Substitutions in a minibinder against a Streptomyces halobacterial output domain-containing protein

The target is a halobacterial output domain-containing protein from an unclassified Streptomyces, possibly just one domain of it.

Target sequence: MSAVETCAASHHARRITKALDGTSDPTPSHVEDALRGLGYLDERIHGVRRSGEKVTFVLDLRVMGGQLCLSGSTTGTRTAIEPYGASVEVDCADVRRRG

Starting binder: SEEERKEKLALVEQILETLRELKKQLEKEEAEGKESAETREVYQYVKQELEFIESIKEAIEKKEAGEGELSLEDLQELLDKPRALRKLMQ

A model of the two together, with the target as the first chain:
């Protein structure tokens, strides 16, 4: 990823963490609503599901030739966002599923 | 340097101006029923980029590390794409 994409990933991570932290026991619906409230389109939001204490999700932010994907998880008190790159020919969720 | 920081802010304002023009035009086209899959993708890009560039501006004004550390070359790259889009949309 370029310096610009790395910087953008940090920006998104801060926005998402701020929106998700402070909610005890989040549900997949809560996370989806929060992400939509930030302006992420439904078609960019993937794999929102509960996994143990966490709700996990993937965001496809690959717009206009960009490669940025985000893998996220939240417990409501702690949110972790991991940026990664994927070619536009593969879904972000498909790449992350293998890893 | 303070001179370089002022140059960065000038580039940032040009990026914001270009993106705001694109947003206004895309919203006008949507209101006129001219929306397509391609213009929806451009609109999403413009909205995302506005948020990102505004955070960069704030970081530069506050002299924060991270987003404020993008080079003039990086900022020029950020300006080239919206200018190219504006030219295509005429």
């Amino acid at each position: 990823m370029s310096a610009v994409e790395t910087c953008a990933a940090s920006h998104h991570a801060r926005r998402i963490t701020k929106a998700l932290d402070g909610t005890s026991d989040p549900t997949p619906s809560h996370v989806e609503d929060a992400l939509r409230g930030l302006g992420y389109l439904d078609e960019r939001i993937h794999g929102v599901r509960r996994s143990g204490e966490k709700v996990t999700f993937v965001l496809d932010l690959r717009v206009m030739g960009g490669q940025l994907c985000l893998s996220g998880s939240t417990t409501g008190t702690r949110t972790a966002i991991e940026p990664y790159g994927a070619s536009v020919e593969v879904d972000c969720a498909d790449v992350r599923r293998r890893g | 340097s303070e001179e370089e920081r002022k140059e960065k802010l000038a580039l940032v304002e040009q990026i914001l101006e270009t993106l705001r023009e694109l947003k206004k035009q895309l919203e006008k086209e949507e209101a006129e029923g001219k929306e397509s899959a391609e213009t929806r993708e451009v609109y999403q890009y413009v909205k995302q980029e506005l948020e990102f560039i505004e955070s960069i501006k704030e970081a530069i004004e506050k002299k924060e590390a991270g987003e404020g550390e993008l080079s003039l070359e990086d900022l020029q790259e950020l300006l080239d794409k919206p200018r190219a889009l504006r030219k295509l949309m005429q």

Every structure and binding outcome described here is computed, and none is measured.

The first variant is p.Phe52Leu/p.Ser55Asp/p.Glu67Ser. The binder's Phe52 rests against target Cys7, Ala8 and His11, its Ser55 hydrogen-bonds to His11, and its Glu67 touches Cys7 and forms a salt bridge with Arg14. The variant is predicted to bind about as well as the starting design, which remains the current lead. Leu52 and Asp55 keep the old contacts, while Ser67 gives up the salt bridge. New contacts elsewhere, including binder Gln48 with target His12, may compensate.

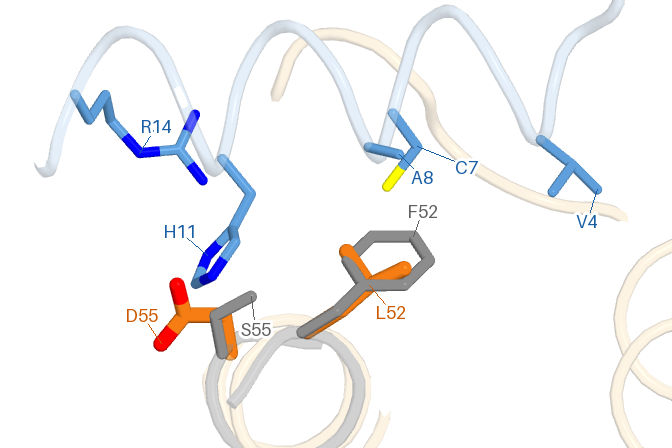
Binder p.Phe52Leu/p.Ser55Asp near target Cys7, Ala8 and His11, with old side chains gray, new ones orange and target residues blue. Only one of the repeated predictions is pictured each time, with dashes for its possible hydrogen bonds; the description keeps to bonds found in a majority of the models.

In p.Gln48Ser/p.Glu51Ala, binder Gln48 starts out grazing target His12, Leu61 and Val63, and Glu51 pairs with target Arg15. Predicted affinity worsens. The model cannot place this variant reliably. Losing the charge pair is a plausible cause, though shortening residue 48 could also matter.

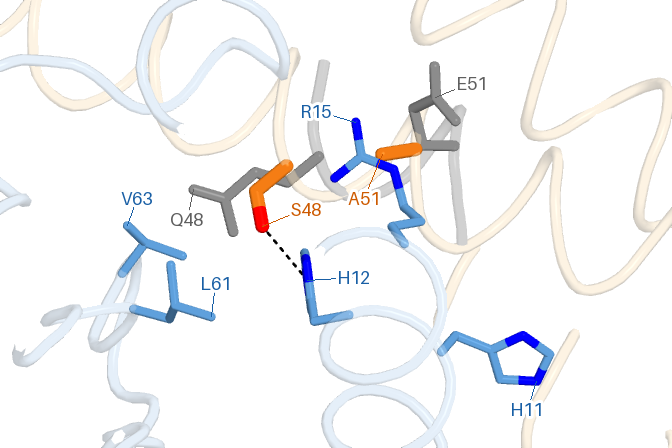
Binder p.Gln48Ser/p.Glu51Ala near target His12, Arg15 and Val63.

Next is p.Glu67Asp/p.Leu70Ile, at two binder loop residues that touch target Cys7, with Glu67 also bridging to Arg14. In simulations it is predicted to bind far less favorably than the current lead, with no dependable binding mode. Aspartate shortens the acid's reach and isoleucine branches closer to the backbone, so either might spoil the loop's fit.

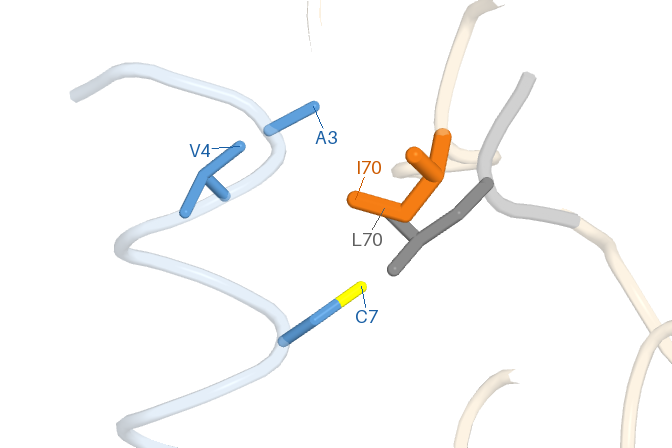
Binder p.Leu70Ile beside target Ala3, Val4 and Cys7.

The substitution p.Gln48His alone replaces the binder glutamine that brushes target His12, Leu61 and Val63. The variant gains predicted affinity and becomes the current lead. His48 nestles against target His12, Gly39 and Tyr40 and hydrogen-bonds to the backbone of Leu38. A flat ring with polar nitrogens seems to suit this site, offering both surface contact and a hydrogen bond. The gain comes despite binder Val42 and Tyr45 losing touch with target Met64, and binder Ser55 losing its hydrogen bond.

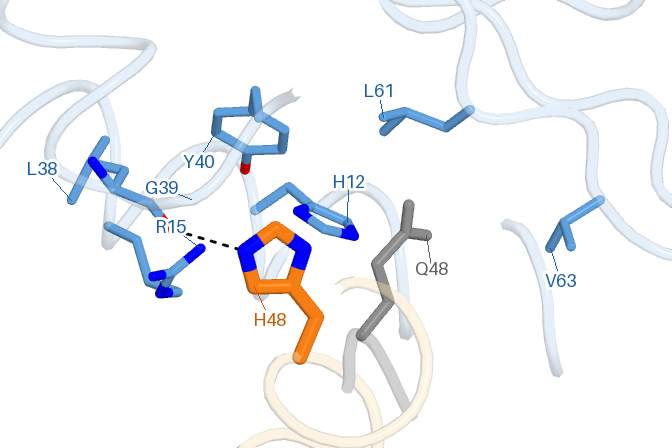
Binder p.Gln48His among target His12, Leu38, Gly39 and Tyr40.

With p.Glu7Gln/p.Ile56Val, neither original binder residue has a lasting target contact. The variant is expected to bind about equally well and is not carried forward. The replacements also stay off the target, which probably explains the indifference.

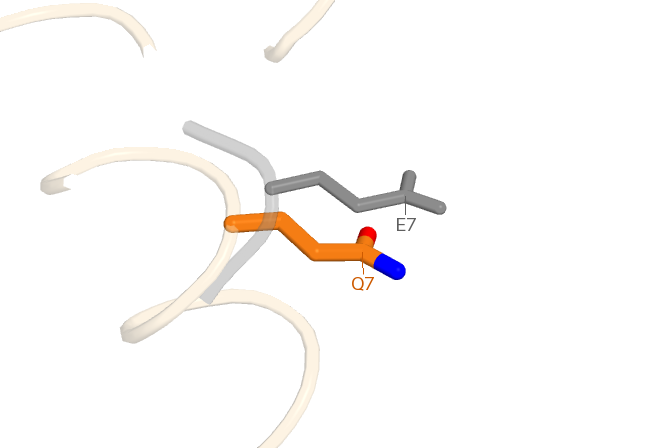
Binder p.Glu7Gln, with no target residue close enough to draw.

In p.Arg40Trp/p.Leu78Ile/p.Lys81Phe, binder Arg40 skims target Leu41, Leu78 touches target Val4, and Lys81 lies along target Met64 while hydrogen-bonding to the Val63 backbone. Modelled affinity drops sharply, and no convincing complex emerges. Two flexible cations become bulky aromatics, which may fit poorly, and phenylalanine cannot make the lysine's hydrogen bond. The three effects cannot be separated.

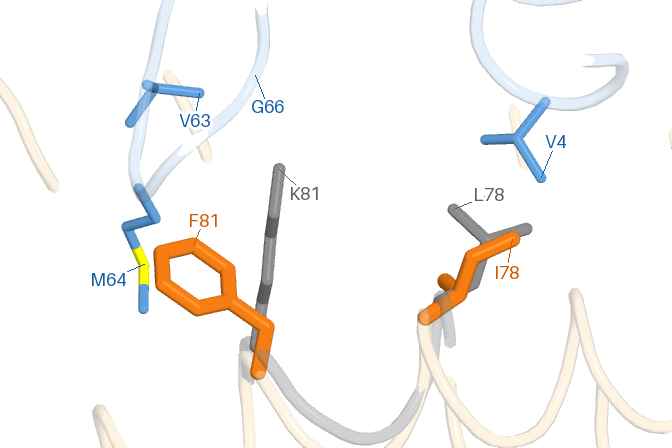
Binder p.Leu78Ile/p.Lys81Phe, overlaid on the earlier design's pose, near target Val4, Val63 and Met64.

The variant p.Gln44Ala/p.Glu67Met/p.Leu78Ile changes the binder residues that meet target Leu41, Cys7 and Arg14, and Val4, respectively. It is predicted to bind more favorably and takes over as the current lead. Ala44 still touches Leu41, Ile78 still touches Val4, and Met67 trades the salt bridge for contact with target His11 while keeping Cys7. More nonpolar contact may help, although no single substitution can be credited. Ile78 is evidently tolerable, so it probably did not sink the previous variant alone.

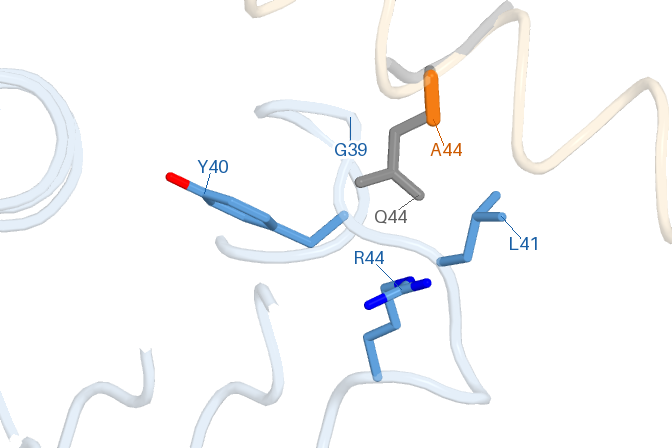
Binder p.Gln44Ala near target Tyr40, Leu41 and Arg44.

In p.Glu51Lys/p.Phe52Leu, the binder's partner for target Arg15 changes along with the ring covering target Cys7, Ala8 and His11. The variant loses a great deal of predicted affinity, and its placement is uncertain. Since Leu52 was tolerated in the first variant, suspicion falls on Lys51, which would put a positive charge opposite the arginine.

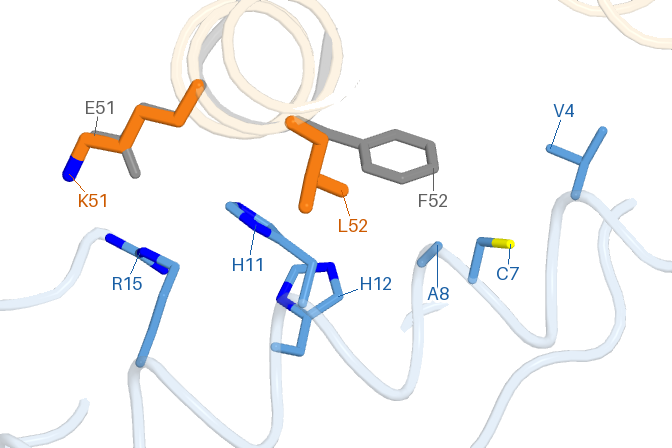
Binder p.Glu51Lys/p.Phe52Leu, overlaid on the earlier design's pose, near target Cys7, His11 and Arg15.

For p.Leu70Val/p.Glu77Leu/p.Ala84Val, binder Leu70 sits against target Ala3 and Cys7, Glu77 brushes target Ser2 and Val4, and Ala84 just reaches target Met64. The prediction is much weaker binding, without a trustworthy pose. Both variants with a beta-branched residue at binder position 70 fare badly, hinting that leucine's shape matters, but both carry other changes.

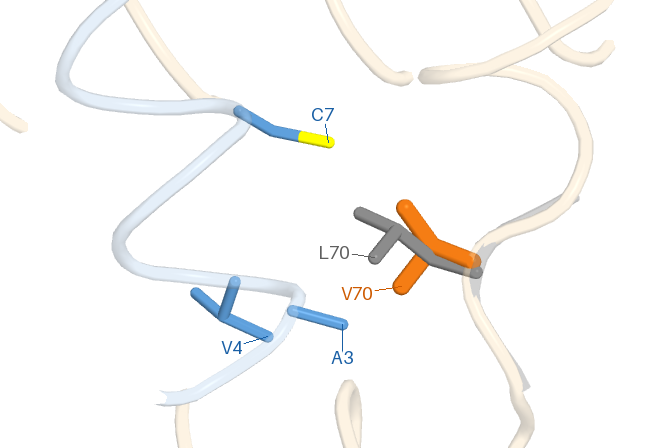
Binder p.Leu70Val beside target Ala3, Val4 and Cys7.

The single substitution p.Phe52Thr addresses the binder ring lying over target Cys7, Ala8 and His11. Computed affinity worsens greatly. Thr52 reaches only Ala8. Leucine kept all three contacts in the first variant, so the likely requirement is a sizeable hydrophobic side chain, which need not be aromatic.

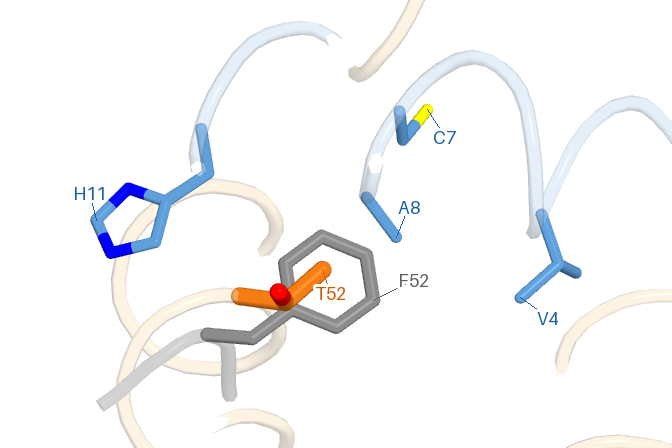
Binder p.Phe52Thr facing target Cys7, Ala8 and His11.

Now p.Ile56Val appears alone, at a binder position with no persistent target contact. In simulations it is predicted to bind about as favorably as the current lead, which is retained. Val56 makes no stable contact either, so the missing methyl group seems unimportant. Binder His48 shifts its hydrogen bond from the backbone of target Leu38 to that of Gly39.

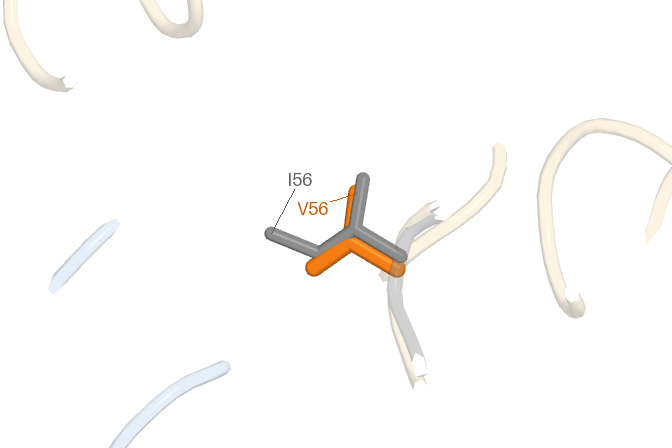
Binder p.Ile56Val, with no target residue near enough to show.

In p.Glu41Gln/p.Ala84Ile, binder Glu41 touches target Leu41 and forms a salt bridge with Arg44, but also sits near the like-charged Glu43. Binder Ala84 only grazes target Met64. The variant gains predicted affinity and becomes the current lead. Gln41 keeps the Leu41 contact and hydrogen-bonds to both Glu43 and Arg44, while Ile84 settles against Met64. A neutral amide can partner both charges without repulsion, and isoleucine adds nonpolar reach, so either could be responsible.

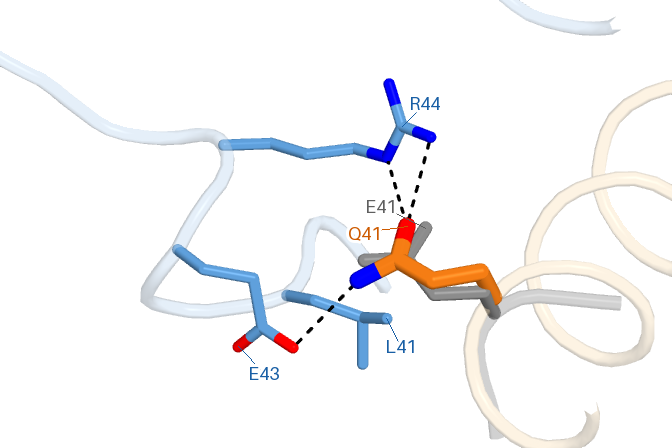
Binder p.Glu41Gln beside target Leu41, Glu43 and Arg44.

The variant p.His48Gln/p.Met67Leu replaces the binder histidine engaging target His12, Leu38, Gly39 and Tyr40, and the methionine spanning target Cys7 and His11. It is expected to bind less well. Gln48 touches Tyr40 and hydrogen-bonds to the Gly39 backbone but misses His12, and Leu67 keeps only Cys7. This agrees with the earlier benefit of His48, although Leu67 may contribute.

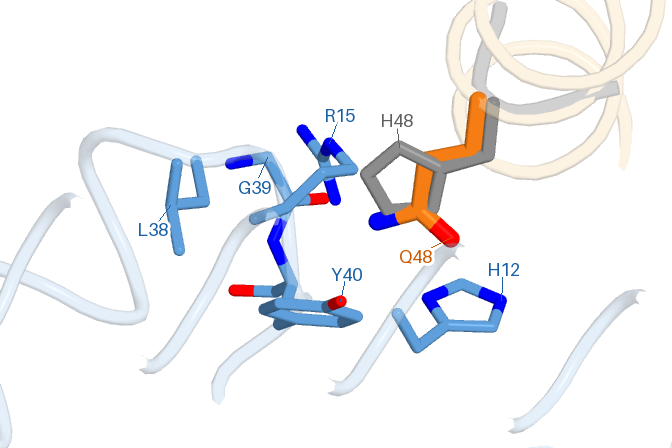
Binder p.His48Gln near target His12, Leu38, Gly39 and Tyr40.

In p.Arg40Lys/p.Tyr45Val/p.Met67Ile/p.Asp74Met, binder Arg40 currently pairs with target Glu43. Tyr45 touches target Val63, Met67 touches Cys7 and His11, and Asp74 touches Val4. Predicted affinity falls steeply, and the model finds no reliable arrangement. Valine may be too short to stand in for the tyrosine, but with so many changes the cause stays open.

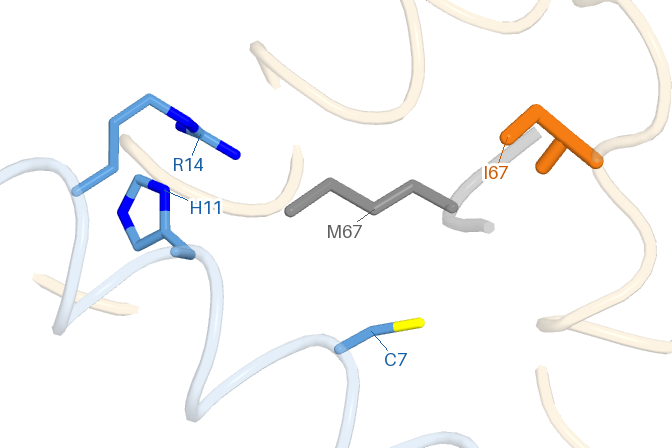
Binder p.Met67Ile, overlaid on the earlier design's pose, near target Cys7, His11 and Arg14.

With p.Met67Pro/p.Asp74Glu/p.Ile78His/p.Pro82Met, binder Met67 starts against target Cys7 and His11, Asp74 and Ile78 both meet target Val4, and Pro82 has no regular contact. The modelled complex is more favorable, making this the current lead. Glu74 touches Ala3 and His78 touches Val4, while Pro67 and Met82 make no lasting contact. Binder Phe52 and Leu70 now also reach Val4, and binder Lys81 lets go of target Val63 and Met64. The contacts do not clearly explain the gain. Removing a proline from the third helix and adding one to the loop may steady the binder's shape.

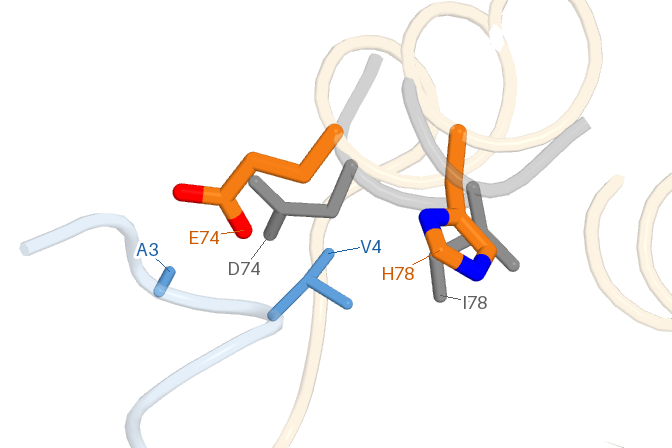
Binder p.Asp74Glu/p.Ile78His near target Ala3 and Val4.

In p.Gln41Phe/p.Leu85Tyr, binder Gln41 touches target Leu41 and hydrogen-bonds to Glu43 and Arg44, and binder Leu85 leans on target Met64. The variant loses much of its predicted affinity. Phe41 meets the same three residues without hydrogen bonds, while Tyr85 keeps the Met64 contact and adds a hydrogen bond to its backbone. A nonpolar ring against two charged side chains is the likelier problem, though it is not tested alone.

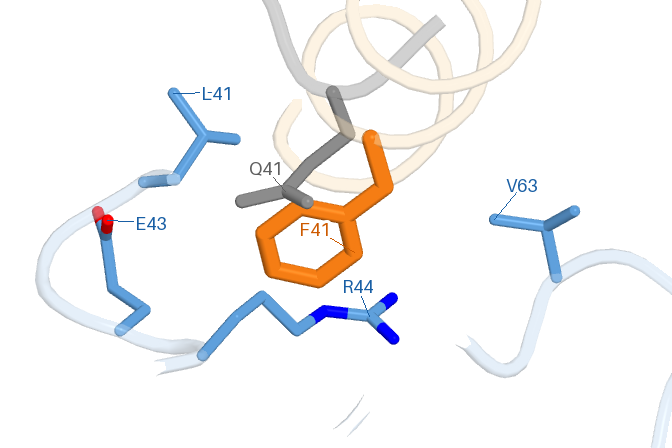
Binder p.Gln41Phe against target Leu41, Glu43 and Arg44.

The best design overall carries p.Glu41Gln/p.Gln44Ala/p.Gln48His/p.Glu67Pro/p.Asp74Glu/p.Leu78His/p.Pro82Met/p.Ala84Ile relative to the start. It is predicted to bind far better than the starting binder, with a confidently modelled interface.

Its sequence: SEEERKEKLALVEQILETLRELKKQLEKEEAEGKESAETRQVYAYVKHELEFIESIKEAIEKKEAGPGELSLEELQEHLDKMRILRKLMQ

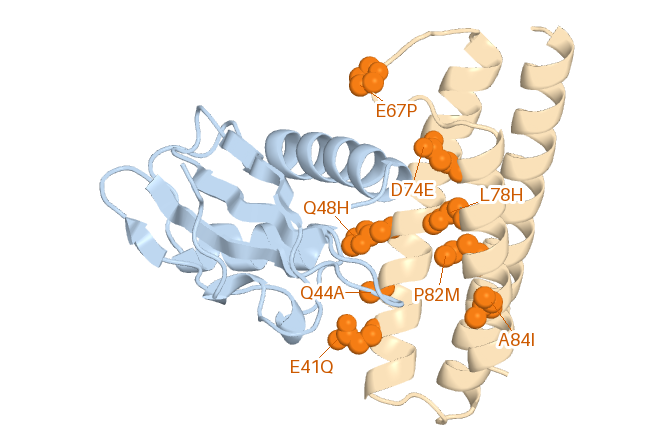
The final complex, with the target pale blue, the binder pale orange and side chains that differ from the start as orange spheres.

The predictions favor a binder that covers the target helix around Val4, Cys7, Ala8 and His11 with hydrophobic side chains, here Phe52 and Leu70, with Glu74 and His78 alongside at target Ala3 and Val4. They favor histidine at binder position 48 for the site formed by target His12 and Leu38 to Tyr40, an acid at 51 opposite target Arg15, and a neutral hydrogen-bonding residue at 41 between target Glu43 and Arg44. Binder Arg40 and Ala44 cover target Leu41, and Tyr45 and Leu85 meet target Val63 and Met64. Direct contact from binder position 67 appears dispensable.

The clearest thing the predictions disfavor is a small polar residue at binder position 52. On weaker evidence from combined substitutions, they also argue against removing or reversing the charge at 51, beta-branching at 70 and an aromatic ring at 41.